Reshaping a nanobody against a DUF4286 family protein

Let's begin with a tryptophan. It sits on a helix of our target, a DUF4286 family protein from Pseudomonadota, in a site that also takes in neighbouring strands and a polar loop. Every structure and binding effect you'll meet here is computed, and none is measured at the bench.

Here is the target: MLIARWNIDVRFGQKNNFTSAYKKWSEEVGNKVGLSQDKLRVTTGSIGVNESRFECEYTVESLEQLQKMWEDMSTMEAHQQFGKDLEPIIVSGSNRWEVFRVVDF

And here is the starting nanobody: EVQLVESGGGVVQPGGSLRLSCAASGFRFGFYRTYWYRQAAGIERELIAAINIGGSTKYVDSVKGRFTISRDNSENTMYLQMNSLRAEDTGLYYCARDPQPFDFIDDEDLRIWGQGTLVTVSS

Predicted structure:
Amino acid sequence: MLIARWNIDVRFGQKNNFTSAYKKWSEEVGNKVGLSQDKLRVTTGSIGVNESRFECEYTVESLEQLQKMWEDMSTMEAHQQFGKDLEPIIVSGSNRWEVFRVVDF
Amino acid sequence: EVQLVESGGGVVQPGGSLRLSCAASGFRFGFYRTYWYRQAAGIERELIAAINIGGSTKYVDSVKGRFTISRDNSENTMYLQMNSLRAEDTGLYYCARDPQPFDFIDDEDLRIWGQGTLVTVSS
Repeated sequence: MLIARWNIDVRFGQKNNFTSAYKKWSEEVGNKVGLSQDKLRVTTGSIGVNESRFECEYTVESLEQLQKMWEDMSTMEAHQQFGKDLEPIIVSGSNRWEVFRVVDF
Repeated sequence: EVQLVESGGGVVQPGGSLRLSCAASGFRFGFYRTYWYRQAAGIERELIAAINIGGSTKYVDSVKGRFTISRDNSENTMYLQMNSLRAEDTGLYYCARDPQPFDFIDDEDLRIWGQGTLVTVSS
């Protein structure tokens, strides 16, 4: 089991616009590619991390599943519109994907 | 370290063919959108072909039917097969990659570029 984490810095004063856009994206895109709400966690910085930083985490079973989900999303107009909506509200170059393997005890 | 290295450029007659290669190190092609650009003298770089994460391709009209972008994920190499070459195809050819796996934000200025390989089409 893997955690895929999307990291992004949101410009000052734009956090509500970001969360509104992300909610719309989750409903129109995420749910359709298997990123249901029970597999999603969204956090913002509090202590030790700037409040401008958002981290959106997804639980996936494999890199192959993640690649297919990314492929399917890239064909959706709602996903492309999300990217355009974010351009003026994010810090350019701040978005980053990280993938983690879950360690079981 | 992420690097892109183009090769396969050269001098060819009109109507001829060339195959360009883009070797990658520090990343895997299958997780990124990747591109071929060209730059003729005195002109800005022009996107000519793209291949998406899933392998779907796009081309500008001037190269459709003549150029084919492809990749071999096992060799970690991207290709541009150029057929029916014309004098107007002369230029410096670059491969490029998006700055992140599956980038939500399409910012051409943030892409990672190779150094380019020269293609000259002359009689």

We number each chain sequentially, without an antibody scheme. Swaps are always in the binder, and each mutant is compared with the best design so far, which I'll call the template.

We start in CDR2 with I53N, at an isoleucine that grazes the target's Q67 and W70. With this swap, the binder is predicted to hold the target less firmly. The mutant can't be placed reliably, so I can only suggest that a greasy side chain suits the tryptophan better than an amide does.

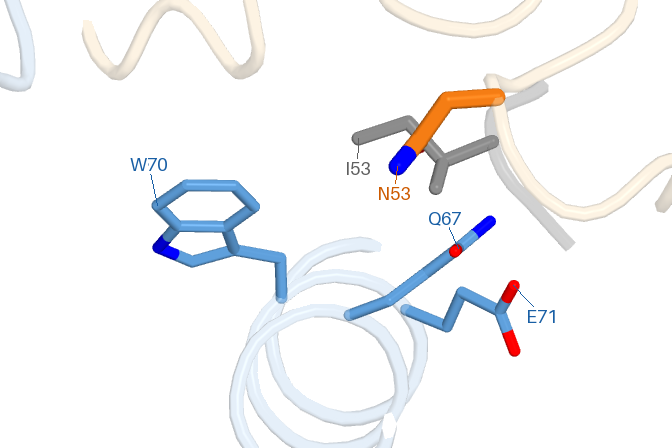
I53N beside target Q67, W70 and E71, with the old side chain gray, the new one orange and target residues blue. In every panel, a dashed line is a polar contact in that particular model; the discussion ignores those that don't recur across predictions.

Now take F102N, in CDR3. The phenylalanine lies against target W70, M73, S74, H79 and W97, and its backbone hydrogen-bonds to W97. This mutant is predicted to be strongly affinity-enhancing, and becomes the template. The asparagine touches just W70 and W97, while binder F31 gains target L63 and the backbone of binder G54 bonds to target S74. Perhaps removing the ring lets the other loops settle closer.

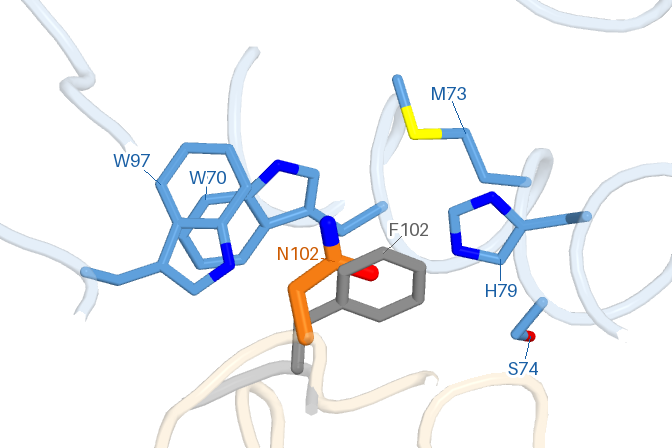
F102N among target W70, M73, S74, H79 and W97.

What about N102W, replacing that asparagine against target W70 and W97? If this swap goes ahead, the template is expected to remain by far the better binder. No dependable binding mode emerges, which fits the idea that a large ring crowds this spot.

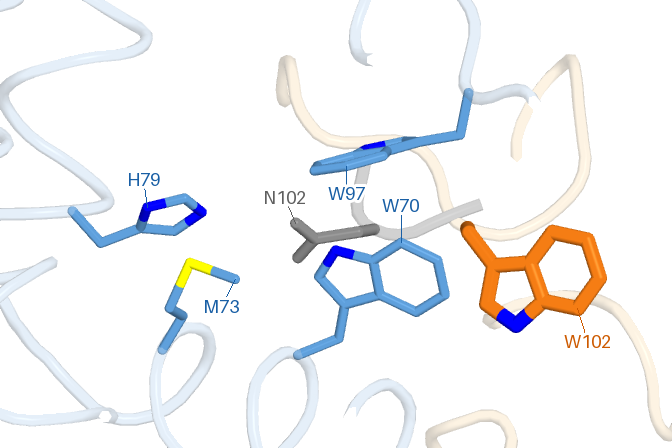
N102W with target W70, M73, H79 and W97.

Next is N52Q/Q100H. In CDR2, N52 brushes target S74; in CDR3, Q100 rests on target N95 and R96 and bonds to the backbone of W97. These swaps modify the binder, and its predicted affinity falls sharply. The placement is uncertain. Histidine may fail to reproduce glutamine's hydrogen bond, but either swap could be responsible.

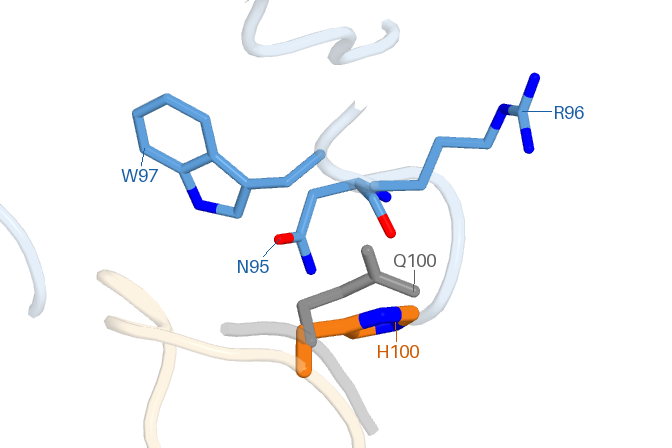
Q100H near target N95, R96 and W97.

F31V takes us to CDR1, where the ring nestles against target L63, L66, Q67 and W70. With valine, the binder is modelled as holding the target far less firmly. There's no trustworthy structure, but valine is probably too short to cover that stretch of helix.

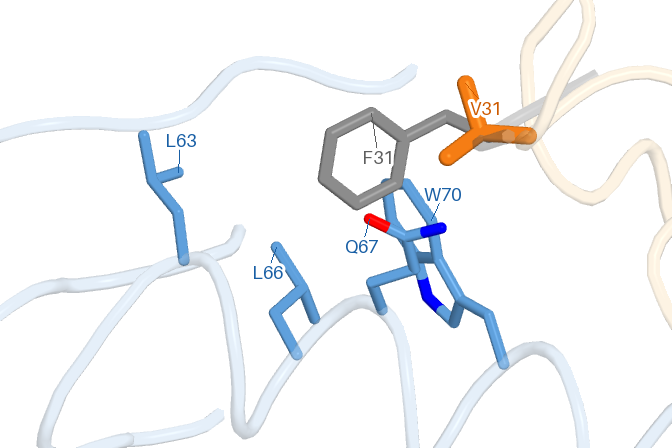
F31V facing target L63, L66, Q67 and W70.

Q100R/N102F changes the glutamine lying along target N95, R96 and W97, and the asparagine against W70 and W97. The mutant is predicted to be strongly affinity-lowering, and finds no clear position. Phenylalanine at 102 has already fared poorly, so we can't tell what the arginine contributes.

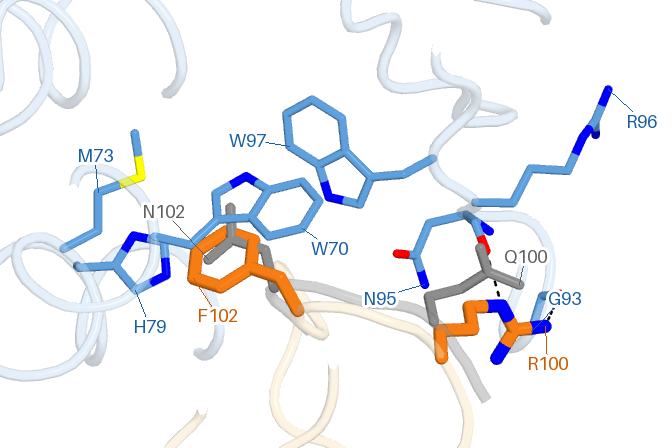
Q100R/N102F amid target residues including W70, H79, N95, R96 and W97.

R28A trims a CDR1 arginine that only skims target L63. If we make it, the mutant is expected to roughly match the template, which we keep. Alanine makes no lasting contact, and binder I105 picks up target L86. In this template, the arginine seems to contribute little.

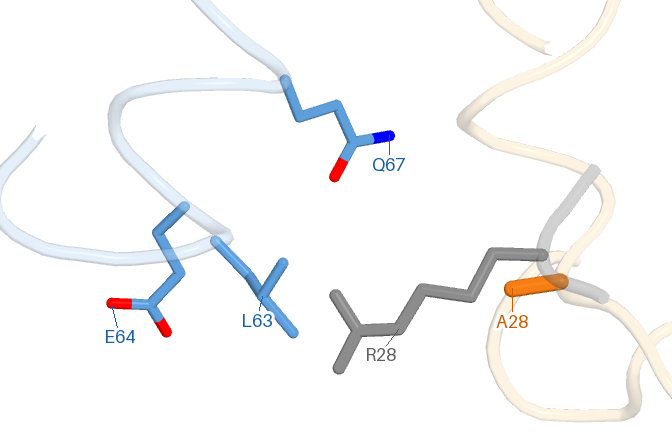
R28A near target L63, E64 and Q67.

Consider R33N/L110E. R33 in CDR1 just reaches target Q80, and L110 in CDR3 just reaches target G93. Through this pair, the binder's computed affinity rises, and we have a new template. Neither new residue touches the target steadily. Binder I105 gains target L86, binder D107 trades its bond to target S92 for one to the G93 backbone, and binder P101 loses its backbone bond to target W97. The benefit looks indirect, and we can't assign it to either swap.

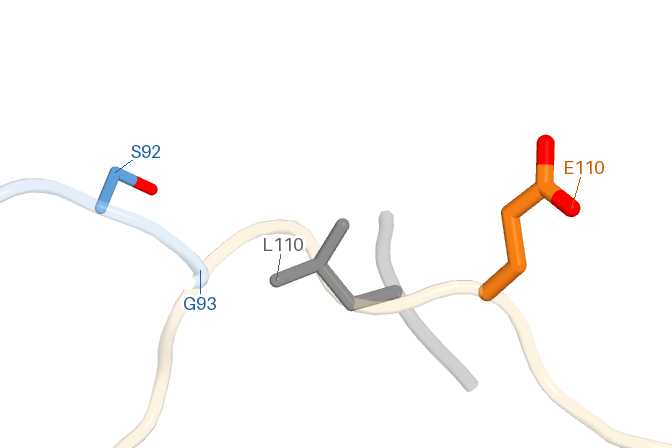
L110E beside target S92 and G93.

In T34M/D107Q, the CDR1 threonine has no stable target contact, while the CDR3 aspartate leans on target S92 and bonds to N95 and the G93 backbone. This mutant is predicted to be affinity-enhancing, so both swaps carry forward. M34 stays off the interface, and Q107 keeps the G93 bond while resting against that glycine. Binder R28 now bonds to target Q67, and framework N73 to target E71, although binder P101 eases off target W97. Those new bonds to the helix may explain the gain, whichever swap brings them about.

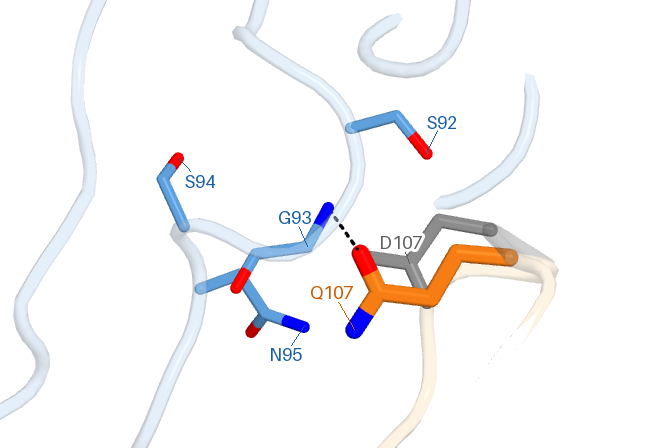
D107Q along target S92, G93, S94 and N95.

That brings us to R28W. The arginine now touches target L63, forms a salt bridge with E64 and hydrogen-bonds to Q67. With tryptophan, the binder is predicted to hold on about as firmly, and the template stays. The ring covers L63 and E64 and still bonds to Q67, so added surface may offset the lost salt bridge.

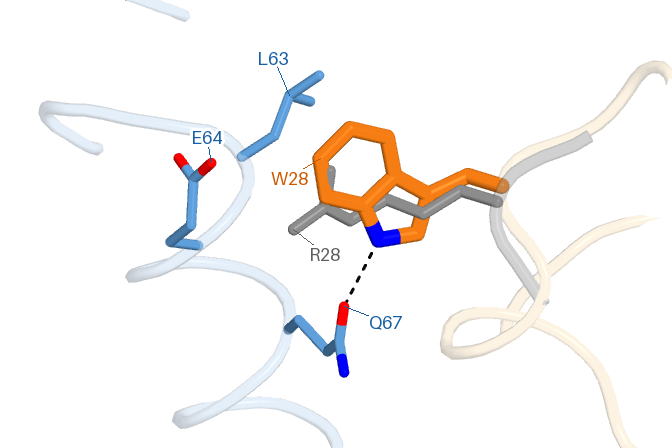
R28W against target L63, E64 and Q67.

G30L adds a side chain where a CDR1 glycine passes close to target Q67 and E71. The prediction marks this mutant as strongly affinity-lowering. Leucine meets Q67, and binder Q107 gains target S92, but binder R28 loses L63 and Q67, and binder N73 loses E71. The added bulk probably wedges the binder away from the helix.

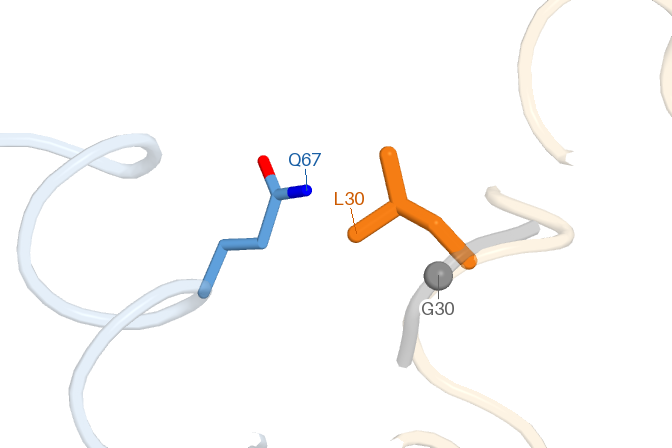
G30L next to target Q67.

G30S/F31H changes that same glycine and the ring covering target L63, L66, Q67 and W70. If both go ahead, the template is expected to be much the better binder. We get no reliable geometry. Serine may crowd the helix, or histidine may be too polar for the leucines, or both.

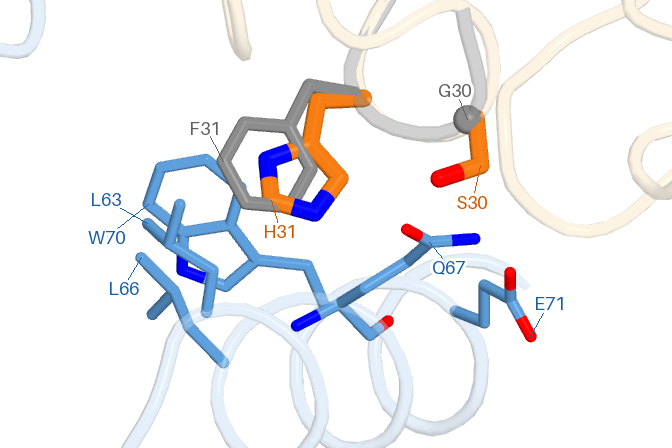
G30S/F31H laid onto the template's pose, with target L63, L66, Q67, W70 and E71.

Back in CDR3, we have P101G/D109P. P101 lightly contacts target W70 and W97, and D109 has no regular partner on the target. Modified this way, the binder's predicted affinity drops steeply, and its placement becomes uncertain. Such sparse contacts don't explain that; removing one proline and adding another may reshape the loop.

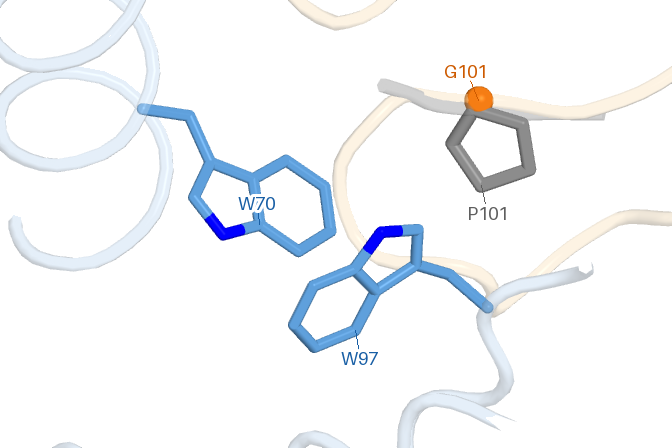
P101G laid onto the template's pose, near target W70 and W97.

Q107N shortens the side chain that rests on target G93 and bonds to its backbone. With asparagine, the modelled grip is about as firm, and we keep the template. N107 only brushes target S92, G93 and N95, so that hydrogen bond appears dispensable.

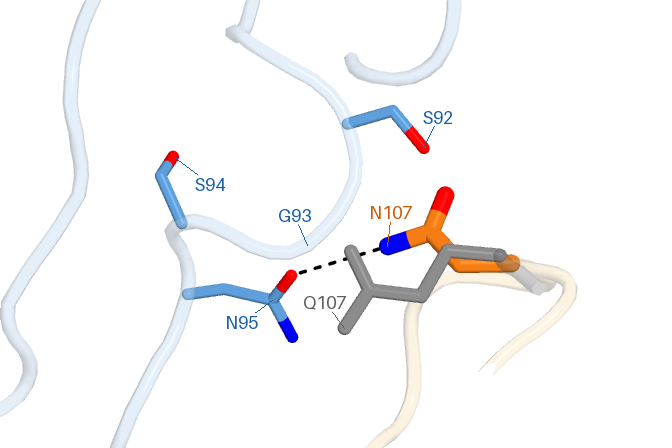
Q107N beside target S92, G93, S94 and N95.

R28Y/N102S replaces the arginine engaging target L63, E64 and Q67, and the asparagine that touches W70 and W97 and bonds to W97 through its own backbone. This mutant is predicted to be affinity-lowering. Tyrosine keeps only L63, and serine only W70. Binder Q100 and P101 gain contacts with W97, but binder N73 loses target E71. Thinner contact at either swapped position could account for the decline.

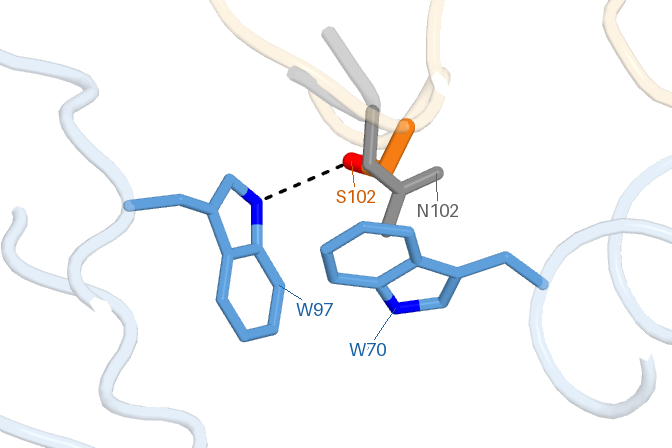
N102S with target W70 and W97.

R28V/Q107L removes the same arginine, along with the glutamine on target G93. If these go ahead, the template is expected to stay the better binder. Valine makes no persistent contact, and leucine lies against target E87 and S92. Binder F31 loses target L66, and binder N73 again loses E71. A looser hold on the helix is a plausible cause, though the swaps aren't separated.

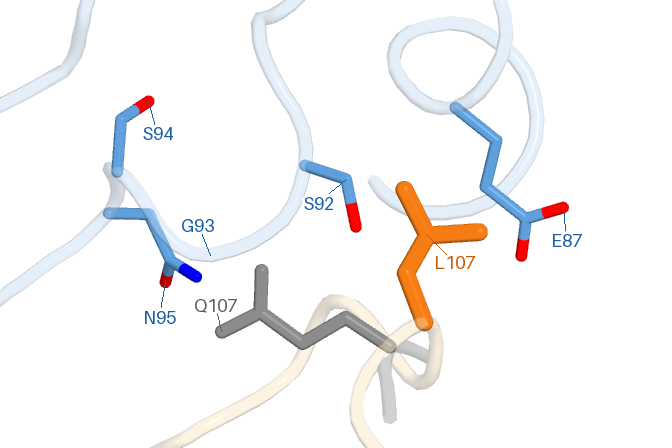
Q107L near target E87, S92, G93, S94 and N95.

So the best design overall is R33N/T34M/F102N/D107Q/L110E. It is predicted to bind far better than the start, with a confidently modelled interface.

Its sequence is: EVQLVESGGGVVQPGGSLRLSCAASGFRFGFYNMYWYRQAAGIERELIAAINIGGSTKYVDSVKGRFTISRDNSENTMYLQMNSLRAEDTGLYYCARDPQPNDFIDQEDERIWGQGTLVTVSS

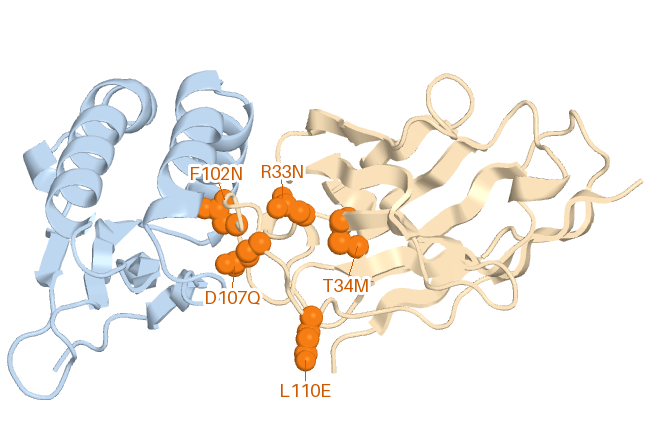
The whole final complex, with the target pale blue, the binder pale orange and side chains that differ from the start as orange spheres.

What does this target want, then? Along the helix bearing its W70, the predictions favor a binder with phenylalanine at 31, glycine at 30 and a hydrophobic isoleucine at 53. Position 28 suits a long hydrogen-bond donor, arginine or tryptophan, while binder N52, G54 and N73 add polar links. Against target W70 and W97, the preference at 102 is a compact asparagine.

Further along CDR3, F104 meets target W6, H79 and F82, and I105 meets L86 and I90, though neither is tested by a swap. Binder Q100, D103 and an amide at 107 offer polar partners to the target's loop. N33, M34 and E110 arrive in favored pairs without steady contacts of their own. Above all, the predictions advise against large rings at 102, bulk at 30 and a small side chain at 31, and they urge caution over changing Q100 or moving prolines within CDR3.